The target is an HTH arsR-type domain-containing protein.

Target sequence: MDIDAIHKALANPVRRQILQWLKEPQQHFIEQEHPLEMGVCCKLIDQKTGLSQSTVSAHLATLQRAGLVNTRRVGQWIFIQRNEEAIQAFLAQLNDGL

Starting minibinder sequence: SASSPEERAALEEMARIYWEQGRDYETPEEKELLARNIVRRLHNRYGVDLEFLERAAPEAAAALERAGSKEEFYRLFLGQ

In silico complex, binder last:
Amino acid sequence: MDIDAIHKALANPVRRQILQWLKEPQQHFIEQEHPLEMGVCCKLIDQKTGLSQSTVSAHLATLQRAGLVNTRRVGQWIFIQRNEEAIQAFLAQLNDGL
Amino acid sequence: SASSPEERAALEEMARIYWEQGRDYETPEEKELLARNIVRRLHNRYGVDLEFLERAAPEAAAALERAGSKEEFYRLFLGQ
């Protein structure tokens, strides 16, 4: 676990908002016809932020490098899923070390 | 085969989803996730019996693998 990468990834309101939406995908991405078990289609994340595809791609790459999200490619679709194990490990470390 | 308007509508939407999405799902795990999602969504939307949809989904998947065109797929699965 790269603690500094996680802190840097969380130091941005857009990335925190993306993580919050991914926590409740059935609530925030109800329009997705693909299985939510695959994750959330990155096109829907683009649409929800209202930001350019390149800007959102950079945010998702930062979250992925920090290990906070996982990505899966199926055909032409890229799905994003919150990494609950990594997030819980980070929170536990903060609780013990602060 | 469909015995009600709701069953027919659900099968027609099942065909649309399989044609639009199913060809991209390649592994058995991915295909199973897709099938379960289609069955759940159509059950919720149309109120059609889960067992009916669960029997129909593998037929749609098999027809999709055999078909060389959208027209052939609809003919194989829906009898159109």

All structures and binding effects described here, however plausible, are computed predictions rather than measurements.

## Trial 1

Problem: What do Y25F, in a binder loop, and L33K, in helix 2, do to the starting design?

Solution: Predicted affinity falls sharply, and the binder cannot be placed reliably. Y25 originally hydrogen-bonds to target H34 and nestles against target P35, M38 and V74, while L33 touches target E37. Phenylalanine lacks the tyrosine hydroxyl, which may matter, but either mutation could be responsible.

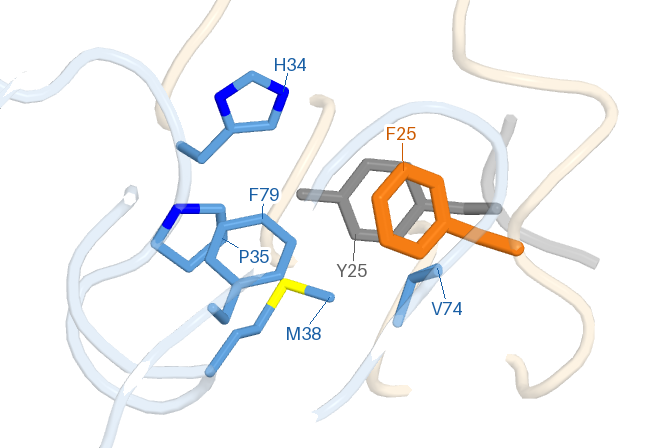
Y25F near target H34, P35, M38 and V74, with the old side chain gray, the new one orange and target residues blue. Each close-up shows one of several predicted models, with close polar atoms joined by dashes; the discussion ignores those that don't recur across predictions.

## Trial 2

Problem: How does Y25S fare together with E30A in helix 2?

Solution: The pair ranks far worse than the start, with no dependable binding mode. E30 only grazes target M38 and V74, so the likelier cost is removing the Y25 ring, whose broad contact serine cannot supply.

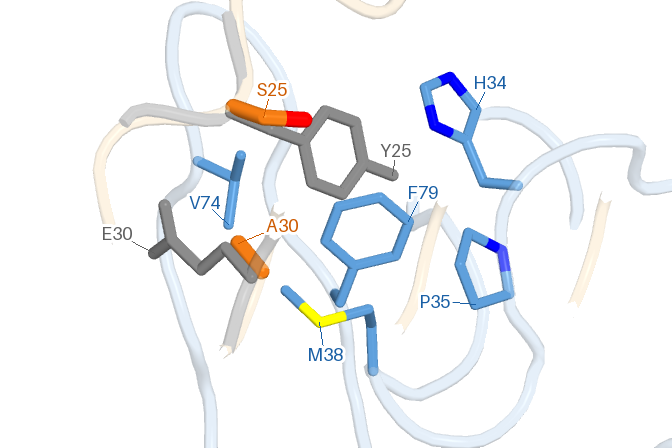
Y25S and E30A, overlaid on the earlier pose, near target H34, P35, M38 and V74.

## Trial 3

Problem: What follows from E20L in helix 1 and L34V in helix 2?

Solution: The mutations are computed to be strongly unfavorable, leaving the complex uncertain. E20L removes a negative charge near target E33, which looks attractive, but L34V shortens a side chain resting on target P35. Lost packing may outweigh any relief from repulsion.

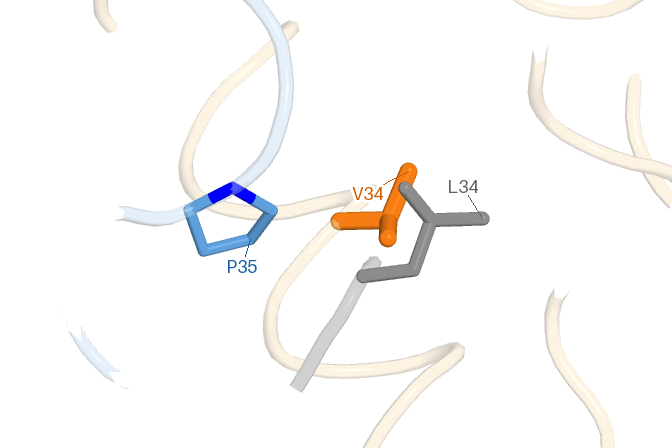
L34V beside target P35.

## Trial 4

Problem: Does predicted affinity change with R16E in helix 1 and L33F?

Solution: It falls steeply, and no trustworthy pose emerges. Binder R16 forms a salt bridge with target E33, so reversing its charge probably turns attraction into repulsion. The bulkier phenylalanine near target E37 may also contribute.

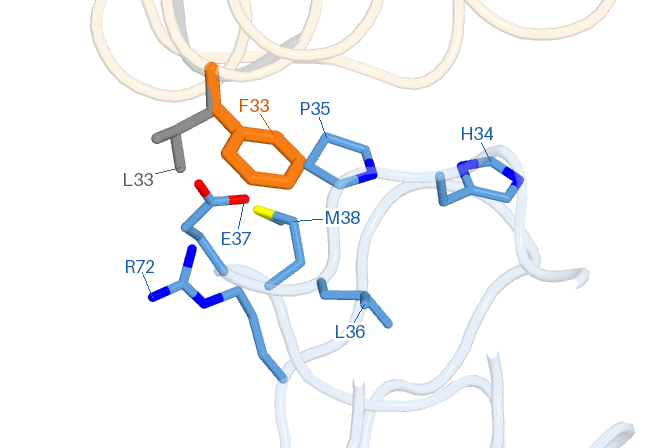
L33F, overlaid on the earlier pose, near target P35, E37, M38 and R72.

## Trial 5

Problem: How do E30L and N37S, both in helix 2, compare with the running best?

Solution: They rank worse. L30 gains contact with target M38, and S37 still touches target P35 but loses asparagine's hydrogen bond to the target E33 backbone. Binder Y25 also loses its packing against target H34. Which change carries the cost is unresolved.

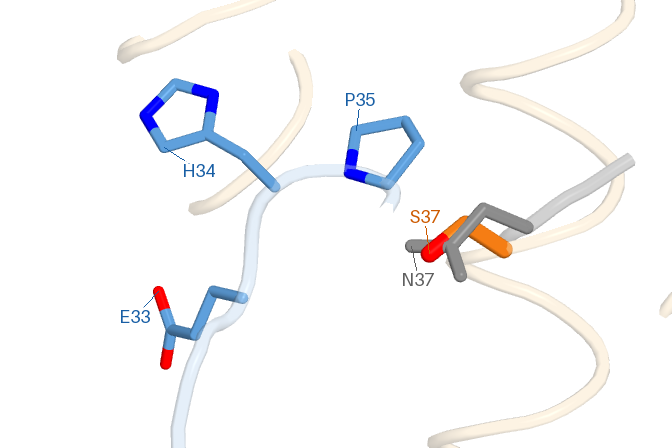
N37S beside target E33, H34 and P35.

## Trial 6

Problem: What happens when I17Y in helix 1 accompanies N37M?

Solution: The combination is predicted to be very harmful, and its placement is unreliable. I17 lies at the fringe of target E33, while N37 sits against that residue's backbone and target P35. Larger side chains may crowd this target loop.

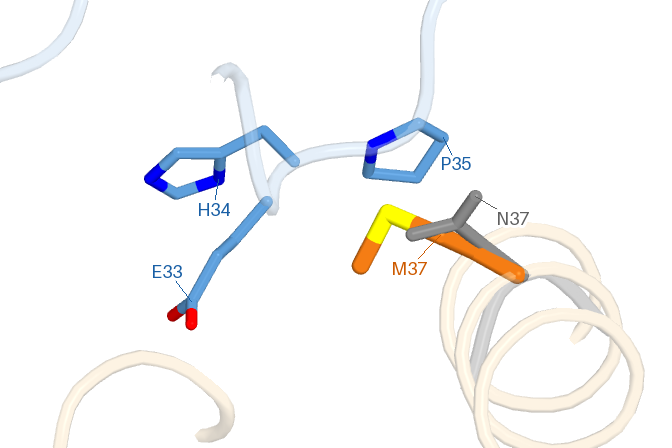
N37M, overlaid on the earlier pose, near target E33, H34 and P35.

## Trial 7

Problem: What is the effect of two added positive charges, Q21K in helix 1 and N37R?

Solution: Predicted affinity falls greatly, with no convincing bound arrangement. Q21 originally leans on target H34. A long arginine may fit poorly where N37 meets the target backbone, though the lysine could also be at fault.

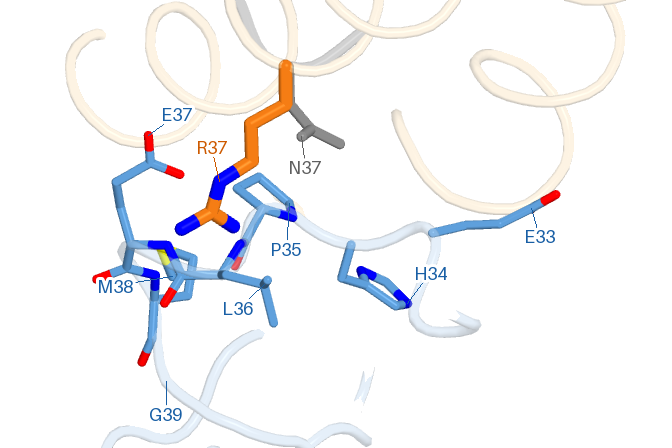
N37R, overlaid on the earlier pose, along target E33 through G39.

## Trial 8

Problem: Where does Q21R with N37S rank?

Solution: It ranks about the same, so the start remains the running best. R21 keeps contact with target H34, reaches target W77 and forms a salt bridge with target E33. Binder D24 also settles against that tryptophan, while S37 again lacks the backbone hydrogen bond. The gains and losses may cancel.

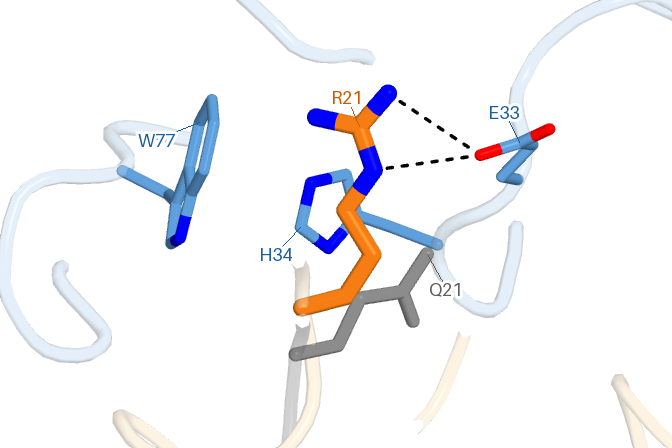
Q21R beside target E33, H34 and W77.

## Trial 9

Problem: How does the binder respond to two smaller side chains, Q21S and L33V?

Solution: The pair is computed to be highly unfavorable, and the docking becomes uncertain. Shortening both plausibly withdraws position 21 from target H34 and position 33 from target E37.

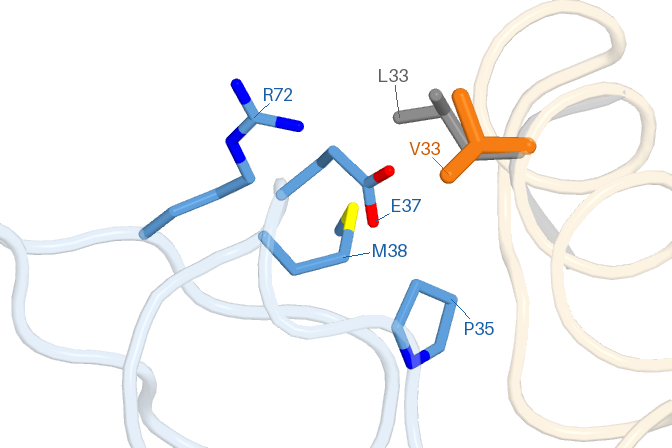
L33V, overlaid on the earlier pose, near target P35, E37 and M38.

## Trial 10

Problem: What comes of combining Y25L and L34R?

Solution: The variant ranks far worse and has no reliable pose. Both original residues touch target P35. Leucine cannot reproduce the tyrosine's hydrogen bond to target H34, and arginine brings charge to a nonpolar contact, so either could disrupt the fit.

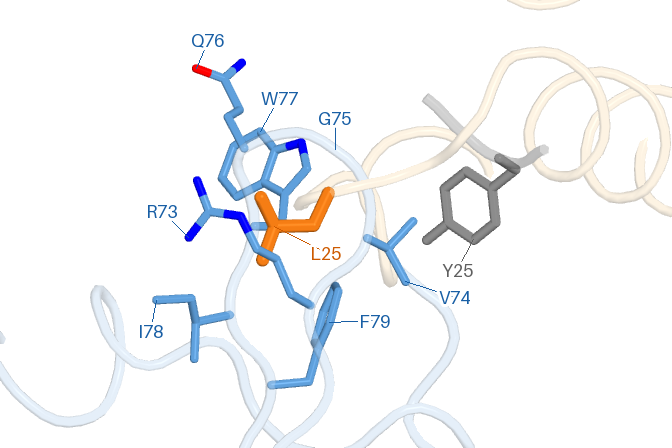
Y25L, overlaid on the earlier pose, near target V74, G75, W77 and F79.

## Trial 11

Problem: What do Q21I and the helix 3 mutation F52Y do together?

Solution: Predicted affinity rises greatly, and both are carried forward in the new running best. Where glutamine meets only target H34, I21 contacts target E33, H34 and W77. Binder D24 gains packing against target W77 and a hydrogen bond to target Q76, although L34 eases away from target P35. Position 52 makes no lasting target contact before or after, so isoleucine's nonpolar fit is the likelier cause, though it is not tested alone.

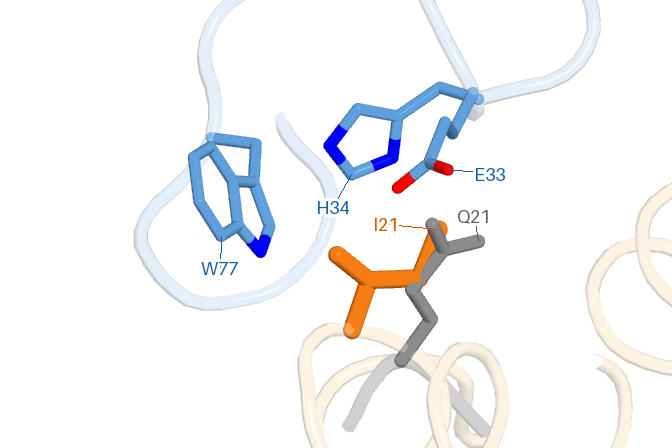
Q21I beside target E33, H34 and W77.

## Trial 12

Problem: How do L33R and R40K in helix 2 affect this new running best?

Solution: They are predicted to be harmful. R33 trades leucine's contacts with target P35 and M38 for packing and a salt bridge with target E37, but approaches the like-charged target R72. K40 loses the bridge that R40 makes to target E37, and binder E30 slips off target M38. The bridge is merely relocated, apparently at the expense of nonpolar contact.

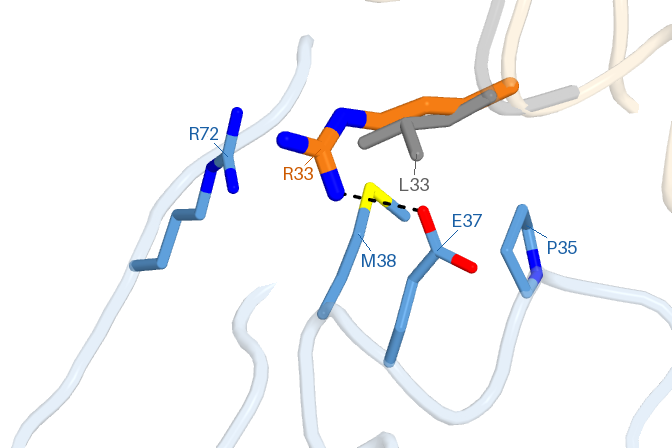
L33R among target P35, E37, M38 and R72.

## Trial 13

Problem: What results from I17H and E20I in helix 1?

Solution: The design ranks far worse. I20 removes a repulsion with target E33, but H17 only brushes that glutamate, which I17 lies against in the running best. Binder I21 and R41 lose their packing there too, suggesting that a close fit around target E33 matters more than removing nearby negative charge.

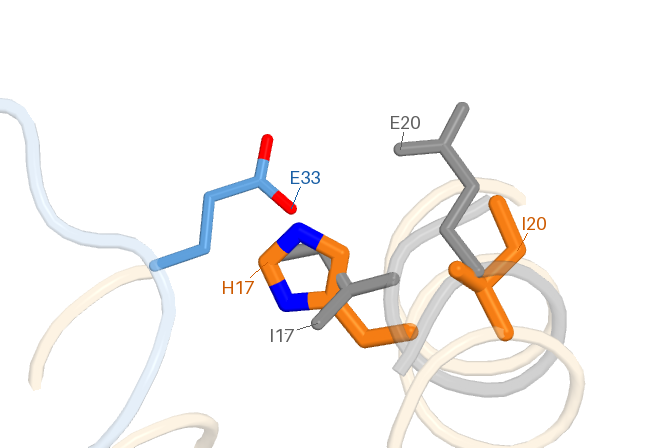
E20I and I17H around target E33.

## Trial 14

Problem: How does D24L in helix 1 perform alongside E30W?

Solution: Predicted affinity falls. L24 still touches target W77 but gives up contact with target G75 and hydrogen bonds to target Q76 and W77. W30 meets target M38 and V74, as E30 does. Binder L34 regains target P35, yet I21 parts from target E33 and Y25 from target V74, so the added bulk may displace neighboring contacts.

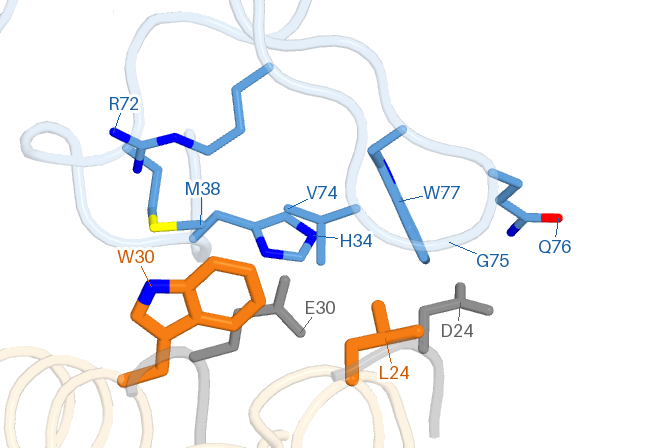
D24L and E30W near target M38, V74, G75, Q76 and W77.

## Trial 15

Problem: What is the outcome of N37L and R41N in helix 2?

Solution: They are computed to be very unfavorable, with no credible placement. N37 and R41 hydrogen-bond to the backbone of target E33 and Q32, respectively. Leucine may be too bulky at position 37, and asparagine too short to replace arginine against target E33.

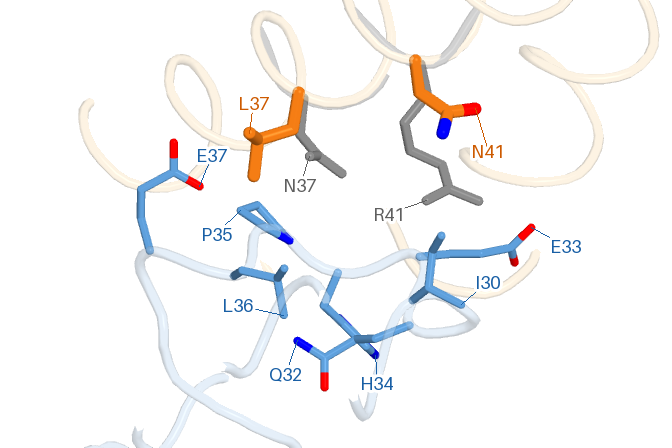
N37L and R41N, overlaid on the earlier pose, near target Q32, E33, H34 and P35.

## Trial 16

Problem: Do the nonpolar exchanges L33I and L34F alter the ranking?

Solution: The variant ranks far worse, and its binding geometry is uncertain. L33 rests against target P35 and M38, with L34 just skimming the proline. Both positions stay hydrophobic, which points to side-chain shape or size as the difficulty.

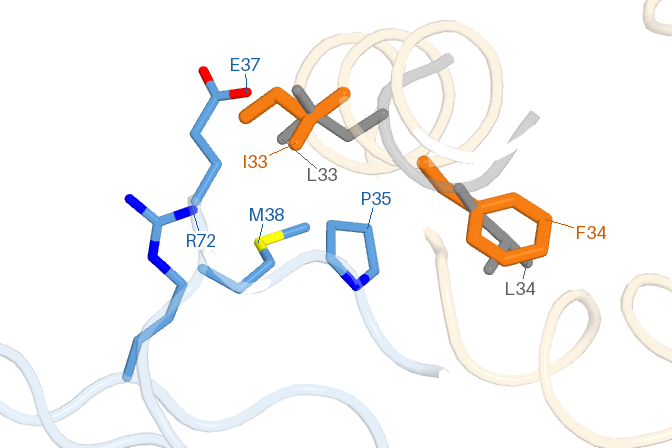
L33I and L34F near target P35, E37 and M38.

## Trial 17

Problem: What do E13D and E20K, both in helix 1, contribute?

Solution: They are predicted to be harmless, ranking about level with the running best, and are not kept. D13 withdraws a negative charge from target E33, and K20 replaces repulsion with a salt bridge to it. These contacts do not explain the lack of gain.

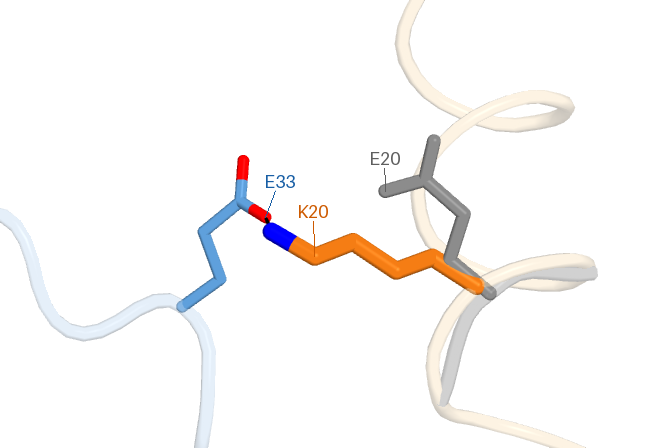
E20K beside target E33.

## Trial 18

Problem: How does Y25F fare when paired with L34M?

Solution: Predicted affinity falls sharply. F25 retains target H34, M38 and V74 as neighbors but loses the hydrogen bond to the histidine and the contact with target P35. Binder D24 loses its bond to target Q76, and E30 its packing against target M38 and V74. M34, like leucine, scarcely reaches target P35, so the missing hydroxyl is the stronger suspect.

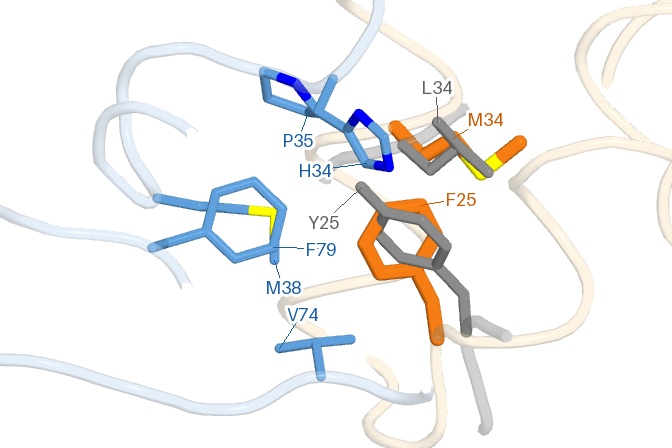
Y25F and L34M near target H34, P35, M38 and V74.

## Trial 19

Problem: What happens with two alanine mutations, D24A and N37A?

Solution: The pair is predicted to be helpful and joins the running best. A24 lies against target V74 and W77, A37 keeps contact with target P35, and L34 returns to that proline. The hydrogen bonds from D24 and N37 disappear, as do R41's bond to the target Q32 backbone and E30's contact with target V74. Small nonpolar side chains may allow a closer fit that outweighs these losses, though neither mutation can be credited alone.

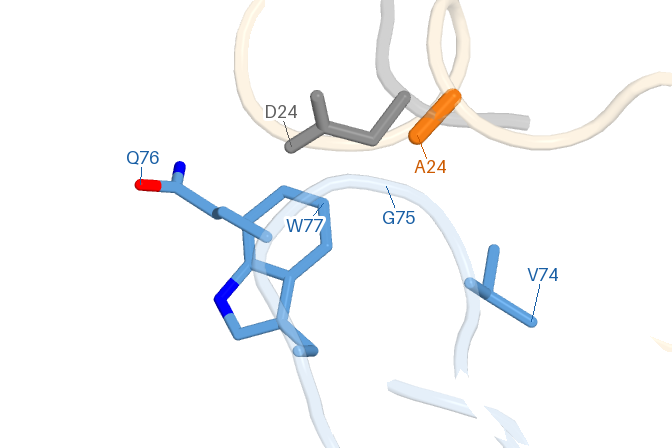
D24A beside target V74, G75, Q76 and W77.

## The resulting design

The overall best carries Q21I, D24A, N37A and F52Y. It ranks far better than the start, and its interface is predicted with confidence.

Final sequence: SASSPEERAALEEMARIYWEIGRAYETPEEKELLARAIVRRLHNRYGVDLEYLERAAPEAAAALERAGSKEEFYRLFLGQ

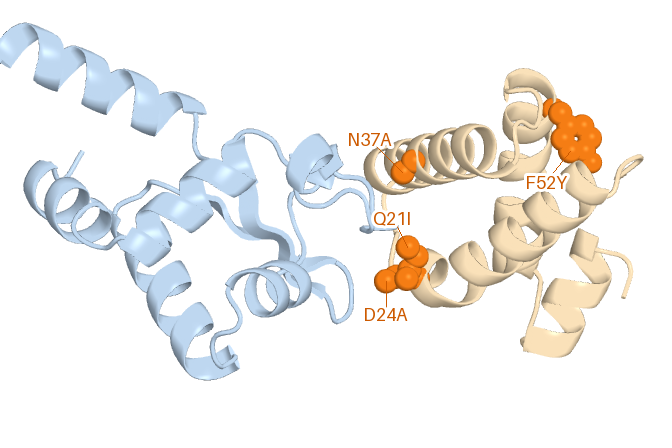
The final complex, with the target pale blue, the binder pale orange and side chains that differ from the start as orange spheres.

## What this target wants

The predictions favor close packing around the target's E33, H34 and P35 loop and its strand residues V74 and W77. On the binder, that means tyrosine at position 25, offering both ring and hydroxyl, isoleucine at 21, small alanines at 24 and 37, and leucines at 33 and 34 against target P35. Binder I17 flanks target E33, R16 and R41 form salt bridges with it, and R40 pairs with target E37.

Because the mutations come in pairs, lessons about single positions remain inferences. The predictions argue against replacing Y25, reshaping the two leucines, reversing the charge at 16, or adding bulk at 17, 24 or 37. An extra salt bridge does not assure higher predicted affinity, and some hydrogen bonds can be given up where small side chains fit well.